# Editing a nanobody against a DUF4307 domain-containing protein

The target is a DUF4307 domain-containing protein from an unclassified Brachybacterium.

Target sequence: MFVAIVIVVGLFVAREEVRYDVLAYNHLASDRIGVDFVVTMAPGTEATCRIQAMNEGRAQVGFVETTIPAQTERRTAHHVEISTQGEAVSAEVVGCTVG

Starting nanobody, numbered sequentially along the chain: QVQLQESGGGLVAAGGSLRLSCAASGNIDRIFGVGWYRQAPGKERELVASIISSGFTLYADSVKGRFTISRDNAKNTVYLAMASLKPEDTAVYYCAAQRRTESTVISSDEKDYNYWGQGTQVTVSS

Predicted structure:
């Protein structure tokens, strides 16, 4: 039991390098939505984040992939704009990966 | 065109408090972040704190826990509350604003700030 606990804790510490949280989204136009989000990662890491916009039916109406260049700060704030086909009611970060 | 007007600087004893204000006017819809920079005599200008309209804040390590940046969106004004002031906080404090584009990251590089105030002097006496 003790050895298994140490191994599991070690795997958690080693796994995820990029975290993200959405702060806000704003309708900019009938075909454009802005998203503000925070990225948390080790300084010097470069990442790619994928962001989508959805309509009232939860269908994807817009998508963008953006590169987060290496930063000196562990937490950084970002603004990205997404062109949509039709009106979006929400946006979310689908994921961020190193590279 | 954006104009930034600082106020609130002055002379204060060590351990005291001041609140700086940065009022923004003009075409402010495209502003992503507002930051406070300071430059002490013989030093390079350094970021003190920054804030974006959606509330994210960033502080220099030297001021963390003593300074608080905040924003009143209705007044288009950013404040820097400075507490527990030390003589080494003596500097000219500048308000600066970063323009938003289609993909923008909050920056600590002063070259990424498009608009600057004229500066306000803060002097902390020992």
């Amino acid at each position: 039991m003790f050895v298994a606990i140490v191994i599991v804790v070690g795997l958690f510490v080693a796994r995820e390098e990029v975290r993200y949280d959405v702060l806000a989204y704003n309708h900019l136009a009938s075909d454009r939505i802005g998203v503000d989000f925070v990225v948390t990662m080790a300084p010097g890491t470069e990442a790619t984040c994928r962001i989508q916009a959805m309509n009232e039916g939860r269908a994807q109406v817009g998508f963008v992939e953006t590169t987060i260049p290496a930063q000196t700060e562990r937490r950084t704030a970002h603004h990205v704009e997404i062109s949509t086909q039709g009106e979006a009611v929400s946006a979310e970060v689908v994921g961020c990966t190193v590279g | 065109q954006v104009q930034l007007q600082e106020s609130g600087g002055g002379l204060v004893a060590a351990g005291g408090s001041l609140r700086l204000s940065c009022a923004a006017s003009g075409n402010i819809d495209r502003i992503f972040g507002v930051g406070w920079y300071r430059q002490a005599p013989g030093k390079e200008r350094e970021l003190v704190a920054s804030i974006i309209s959606s509330g994210f804040t960033l502080y220099a390590d030297s001021v963390k826990g003593r300074f608080t940046i905040s924003r009143d969106n209705a007044k288009n004004t950013v404040y820097l509350a400075m507490a527990s002031l030390k003589p080494e906080d003596t500097a000219v404090y500048y308000c600066a604003a970063q323009r938003r584009t289609e993909s923008t990251v909050i920056s600590s590089d002063e070259k990424d700030y498009n608009y600057w105030g004229q500066g306000t002097q803060v002097t902390v006496s020992s």

All structures and outcomes here are computed predictions, and none has been confirmed by experiment.

## 1. F32M and S54A

Given F32M and S54A, the variant is expected to bind less well than its parent, the starting design. In CDR1, Phe32 packs against the target's Ala77, His78 and His79, whereas methionine keeps only His79. In CDR2, Ser54 hydrogen-bonds to the target's Asp36; alanine has no hydroxyl to offer and rests against Leu23 instead. Either loss could matter, and neither edit is kept.

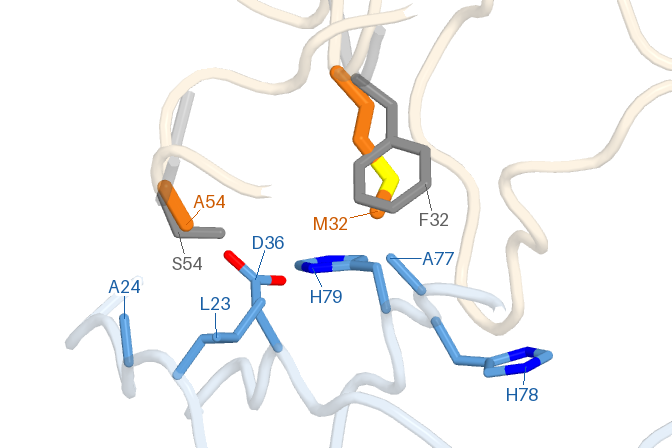
F32M and S54A near target Leu23, Asp36, Ala77, His78 and His79, with old side chains gray, new ones orange and target residues blue. In every panel, a dashed line is a polar contact in that particular model; some don't hold up in repeat predictions, and the text doesn't count them.

## 2. S54T and T101S

Were the binder to take on S54T and T101S, the predicted result would be weaker binding. Threonine at 54 retains a hydroxyl, yet trades the target's Asp36 for Leu23. Position 101, in CDR3, only grazes the target's His79 and Glu81 with either side chain. Elsewhere, binder Ile52 meets target Ala77 and binder Arg100 pairs with Asp36, but these gains evidently do not compensate. The parent stays.

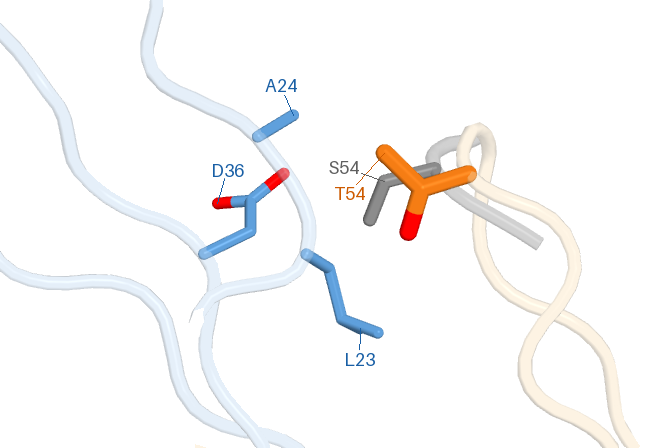
S54T beside target Leu23, Ala24 and Asp36.

## 3. E102H

On this prediction, E102H would make binding weaker. Glu102, in CDR3, forms a salt bridge with the target's Arg32 and a backbone hydrogen bond with its Glu81. Histidine preserves the backbone bond but has no negative charge to offer the arginine. The missing salt bridge is the likely cost, and glutamate is retained.

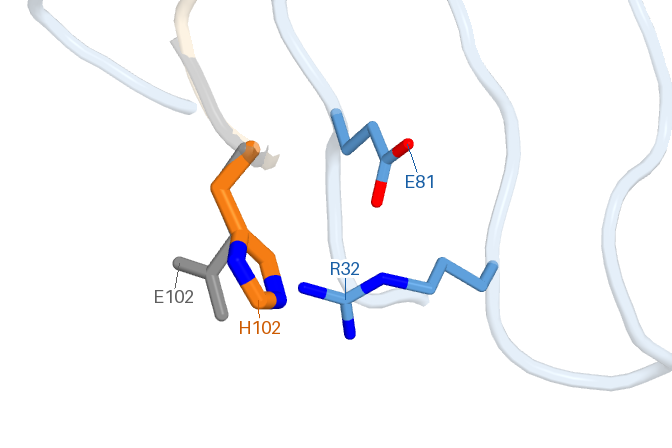
E102H with target Arg32 and Glu81.

## 4. S54A and T104I

With S54A and T104I, the binder's predicted affinity rises. Ala54 again exchanges the target's Asp36 for Leu23. In CDR3, isoleucine keeps the backbone hydrogen bond that Thr104 makes with the target's His79 and also packs against that residue.

Isoleucine is branched like threonine but larger and nonpolar, which plausibly suits a histidine ring. The edits come together, so neither can claim the gain, although the Asp36 hydrogen bond appears dispensable. This variant becomes the parent.

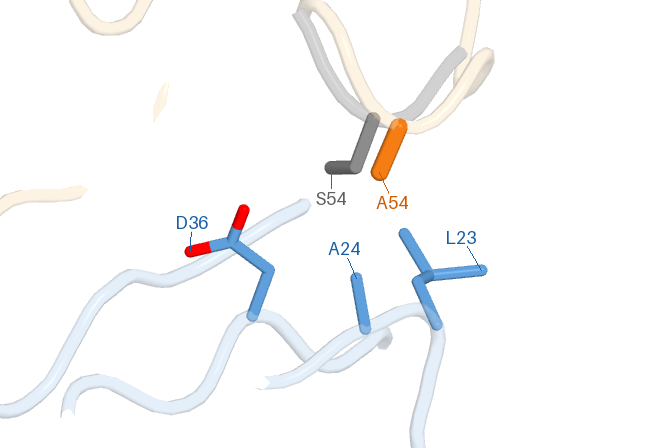
S54A among target Leu23, Ala24 and Asp36.

## 5. F32R and I104M

When it comes to F32R and I104M, modelled binding gets much worse. The binder's new arginine forms a salt bridge with target Asp36 and a hydrogen bond to His79, but lacks phenylalanine's packing against Ala77 and His78. Met104 keeps both the backbone bond and the packing at His79. Burying a charge and adding flexible side chains may cost more than the new bonds repay. Both edits are dropped.

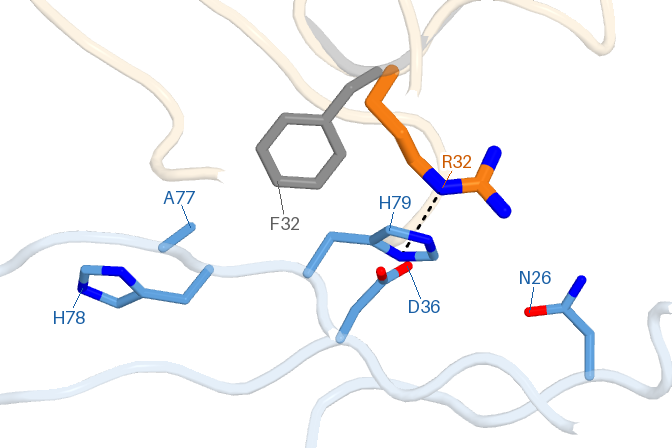
F32R near target Asp36, Ala77, His78 and His79.

## 6. S103F

Given S103F, the variant is expected to fall far short of the parent in binding. Ser103, in CDR3, lies lightly against the target's Thr66, His79 and Val80, while phenylalanine packs against Val80. That contact alone does not explain the loss. A bulky ring may strain the backbone pairing of binder residues 102 and 104 on either side. Serine stays.

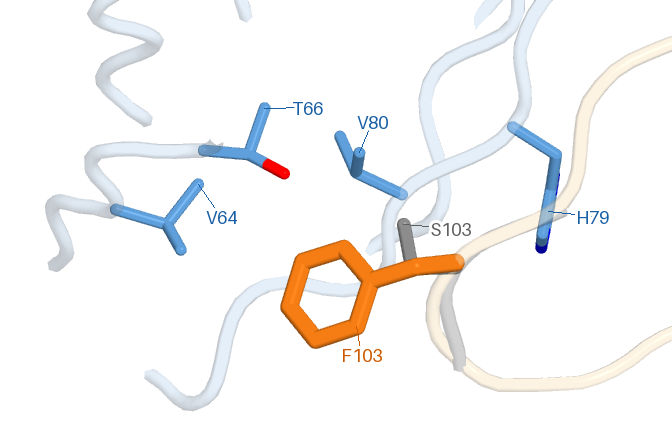
S103F beside target Val64, Thr66, His79 and Val80.

## 7. V105Q

Were the binder to take on V105Q, predicted binding would improve. Val105, in CDR3, packs against His78 on a target strand. Glutamine maintains that contact, adds a hydrogen bond to the same histidine and extends to Pro69 in a target loop. Greater reach and a polar tip probably both help. Gln105 is carried into the new parent.

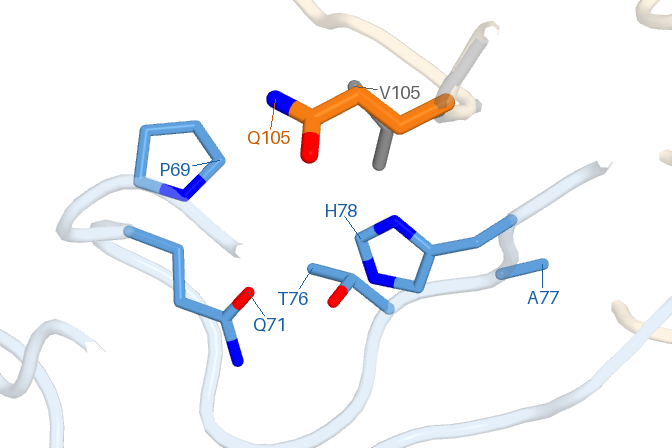
V105Q with target Pro69, Gln71 and His78.

## 8. E102G

On this prediction, E102G would make binding far weaker. Glycine loses both the salt bridge to target Arg32 and the backbone bond to Glu81, leaving only glancing contacts. Binder Arg100, which pairs with Glu81 in the parent, switches to the target's Asp36 and His79. Besides removing a charge, glycine probably loosens this stretch of CDR3. The parent is unchanged.

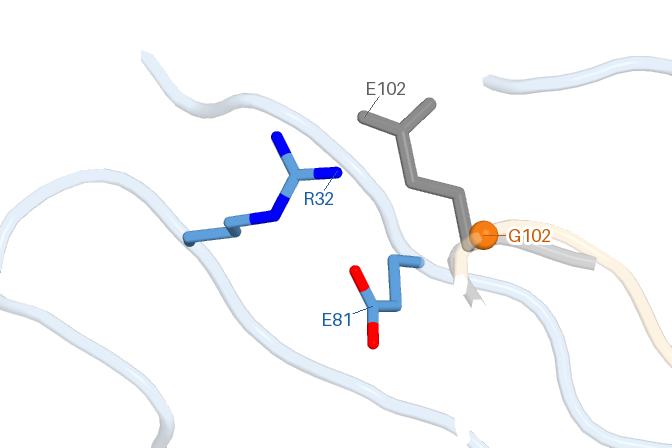
E102G near target Arg32 and Glu81.

## 9. I104A

The binder is modified through I104A, and its computed affinity falls sharply. Alanine keeps the backbone bond to the target's His79 but is too short to pack against it, and binder Arg100 loses its salt bridge to target Glu81. This single edit suggests that backbone pairing is not enough here: the side chain matters too. Isoleucine remains.

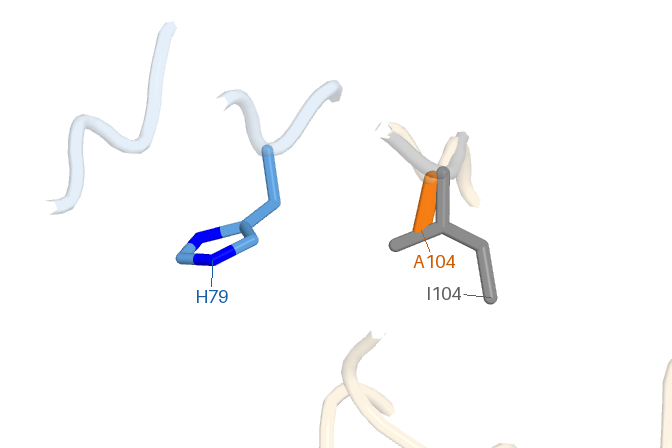
I104A opposite target His79.

## 10. A54P and F56Y

As for A54P and F56Y, predicted binding gets far worse. In the parent's CDR2, Ala54 touches target Leu23, and Phe56 lies against Val38, Arg75, Thr76 and Ala77. The variant has no reliable pose, so its contacts are unknown. Proline could distort the loop, or tyrosine's hydroxyl could fit poorly in a snug site. Neither is adopted.

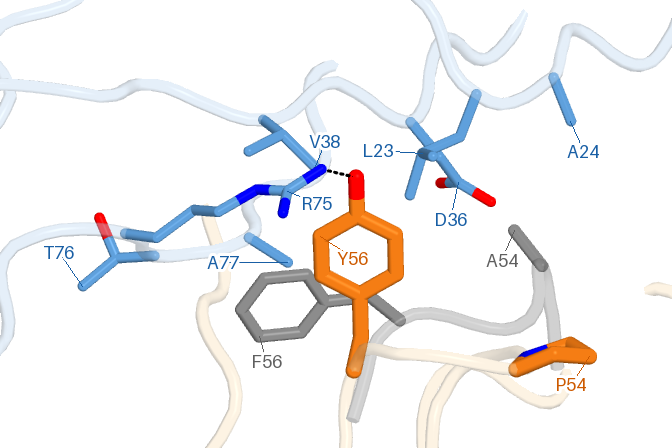
A54P and F56Y with target Leu23, Val38, Arg75, Thr76 and Ala77.

## 11. E102H

Given E102H, now on a parent carrying Ala54, Ile104 and Gln105, the variant is again expected to bind more weakly. Histidine keeps the backbone bond to the target's Glu81 and this time packs against it, but the salt bridge to target Arg32 disappears. The same result in two backgrounds strengthens the case for a negative charge, and Glu102 stays.

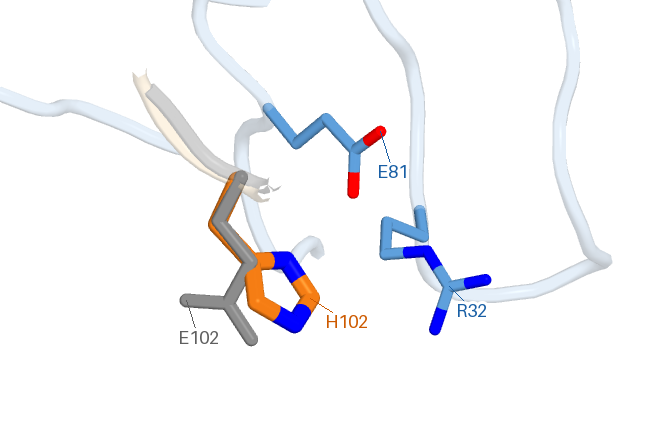
E102H between target Arg32 and Glu81.

## 12. F56Q and L58Y

Were the binder to take on F56Q and L58Y, the predicted result would be a large loss of binding. Glutamine replaces the ring that covers the target's Val38 and Arg75 to Ala77, while tyrosine enlarges the CDR2 residue resting on target Glu73. No dependable pose emerges. Lost nonpolar packing at 56 is a reasonable suspect, but crowding at 58 cannot be excluded. Both are set aside.

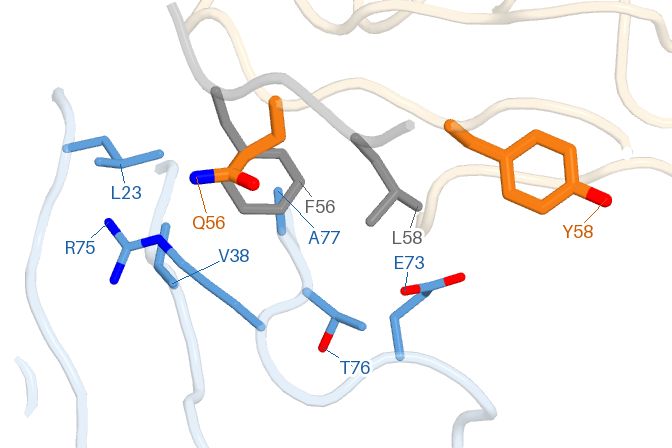
F56Q and L58Y near target Val38, Glu73, Arg75, Thr76 and Ala77.

## 13. F32V and F56Y

On this prediction, F32V and F56Y would make binding much weaker, and the variant cannot be placed on the target with confidence. Valine may be too short to reach the target's His78 and His79 as Phe32 does in the parent. Tyr56 again adds a hydroxyl to the ring beside target Val38, but again has a partner edit, so its own effect is unresolved. Both phenylalanines remain.

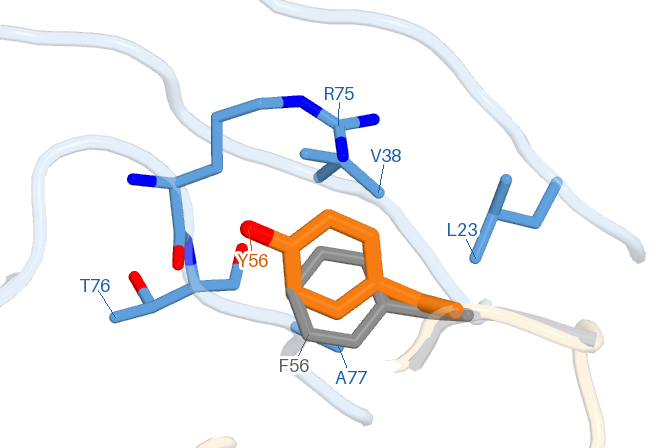
F56Y, with the variant laid onto the earlier design's pose, near target Val38, Arg75, Thr76 and Ala77.

## 14. Q105Y and I106L

With Q105Y and I106L, the binder's modelled affinity rises. Tyr105 gives up glutamine's hydrogen bond to the target's His78, but keeps the packing on His78 and Pro69 and reaches Gln71 too. Next along CDR3, Leu106 preserves the backbone bond to target Ala77 while losing isoleucine's packing on Thr76 and Ala77.

A broad ring spanning strand and loop could explain the gain, though leucine's share is unknown. Both edits enter the new parent.

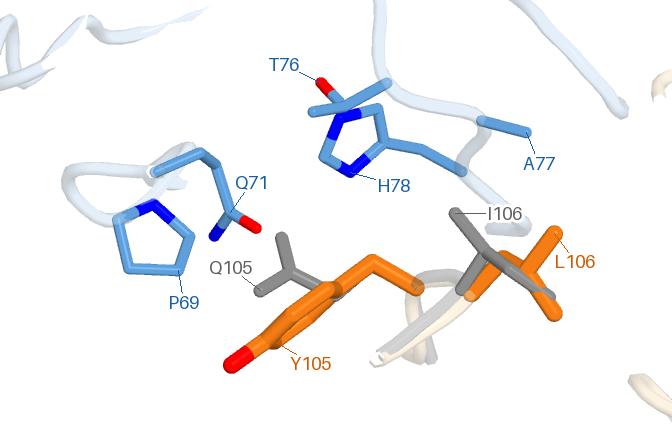
Q105Y and I106L with target Pro69, Gln71, Thr76, Ala77 and His78.

## 15. L58I and R100Y

When it comes to L58I and R100Y, computed binding gets worse. Isoleucine at 58 touches the target's Glu73 just as leucine does. Tyrosine at 100 still packs against target His79 but cannot reproduce arginine's salt bridge with Glu81. The lost charge pair is the more visible explanation, although the edits are not tested separately. The parent stands.

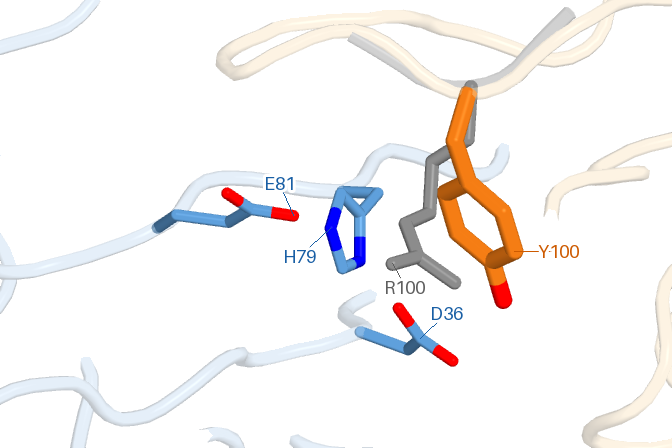
R100Y near target Asp36, His79 and Glu81.

## 16. L58R

Given L58R, the variant is expected to roughly equal the parent in binding. Arginine keeps leucine's packing against the target's Glu73 and adds a hydrogen bond to the backbone of Arg75, without forming a salt bridge to the glutamate. The new bond may merely repay the cost of ordering a long, well-solvated side chain. Leu58 is retained.

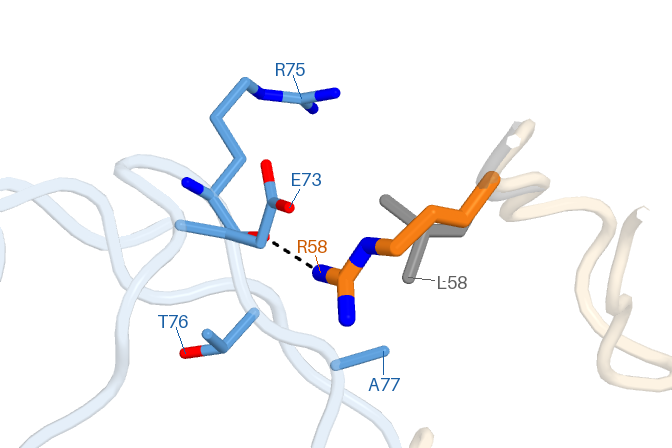
L58R beside target Glu73, Arg75, Thr76 and Ala77.

## 17. F32I

Were the binder to take on F32I, predicted binding would drop steeply. Phe32 lies against the target's His78 and His79, whereas the isoleucine variant finds no trustworthy pose. Isoleucine is also hydrophobic, so the flat ring's shape and reach seem to matter. This agrees with the methionine, arginine and valine variants, and here the position is tested alone. Phenylalanine stays.

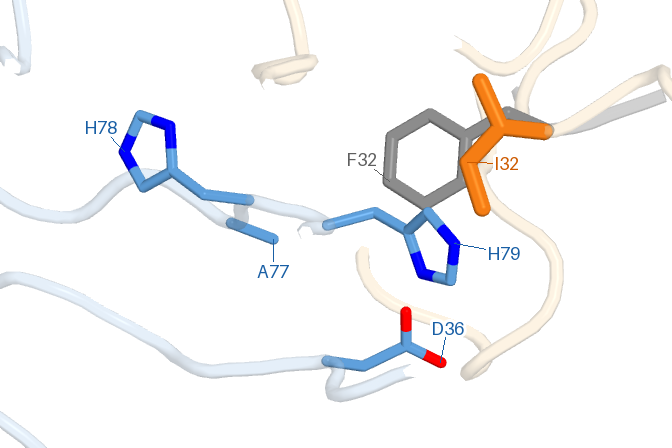
F32I near target Asp36, Ala77, His78 and His79.

## 18. I104Y

On this prediction, I104Y would make binding far weaker. Tyrosine keeps the backbone bond to the target's His79 but, despite its size, loses isoleucine's packing there. With alanine too small and tyrosine apparently ill-fitting, the site seems to favor a compact aliphatic side chain of intermediate size. Ile104 is kept.

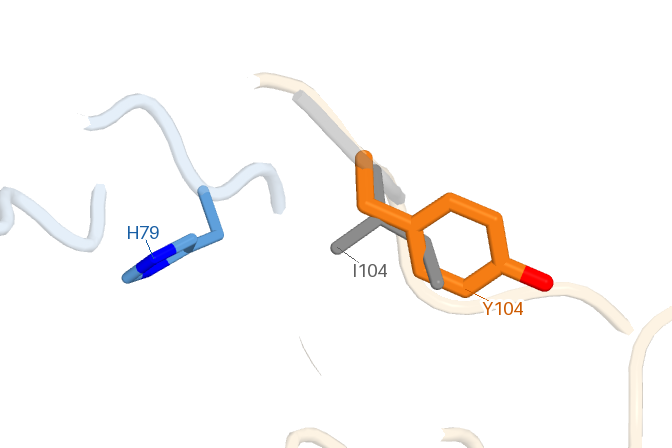
I104Y opposite target His79.

## 19. I104Q and L106Y

The binder is modified through I104Q and L106Y, and its predicted affinity falls greatly. In the parent, these positions pair backbone to backbone with the target's His79 and Ala77, respectively. The variant yields no credible pose in which to follow those bonds. A polar side chain at 104, extra bulk at 106, or both may upset the pairing. Neither edit is carried forward.

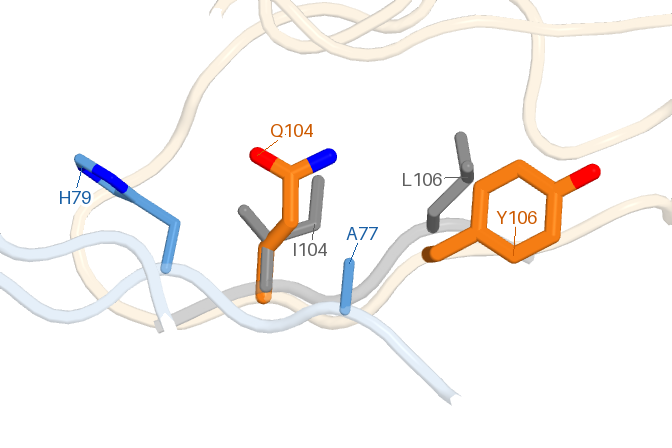
I104Q and L106Y with target Ala77 and His79.

## The resulting design

The best design is variant 14, which differs from the start by S54A, T104I, V105Y and I106L. It is predicted to bind far better than the starting nanobody, and its interface is modelled with confidence.

Final sequence: QVQLQESGGGLVAAGGSLRLSCAASGNIDRIFGVGWYRQAPGKERELVASIISAGFTLYADSVKGRFTISRDNAKNTVYLAMASLKPEDTAVYYCAAQRRTESIYLSSDEKDYNYWGQGTQVTVSS

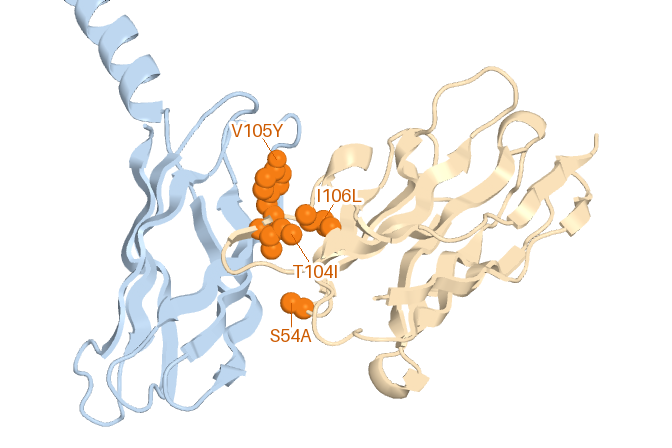
The whole final complex, with the target pale blue, the binder pale orange and the side chains that differ from the start as orange spheres.

## What this target wants from a binder

The predictions favor a CDR3 that runs along the target's strand, with binder positions 102, 104 and 106 making backbone hydrogen bonds to Glu81, His79 and Ala77. Side chains complete the fit: isoleucine at 104 against target His79, and a long residue at 105 that reaches from His78 to the Pro69 loop. Tyrosine there, paired with Leu106, does best. Position 103 suits a small serine, which hydrogen-bonds to target Thr66 in the final model. Charges are best kept complementary, with binder Glu102 facing target Arg32 and binder Arg100 facing target Glu81.

Outside CDR3, the models favor phenylalanine at 32 against the target's histidines. Phenylalanine is also the safest choice at 56, over target Val38 and Arg75 to Ala77, although it is never replaced alone. Alanine serves at 54, and 58 accepts leucine or arginine.

The predictions argue against removing either phenylalanine ring, breaking the charge pairs, placing glycine at 102 or a bulky ring at 103, and making 104 much smaller or aromatic. An added hydrogen bond or salt bridge does not by itself bring a predicted gain; a close fit along the target's strand appears to count for more.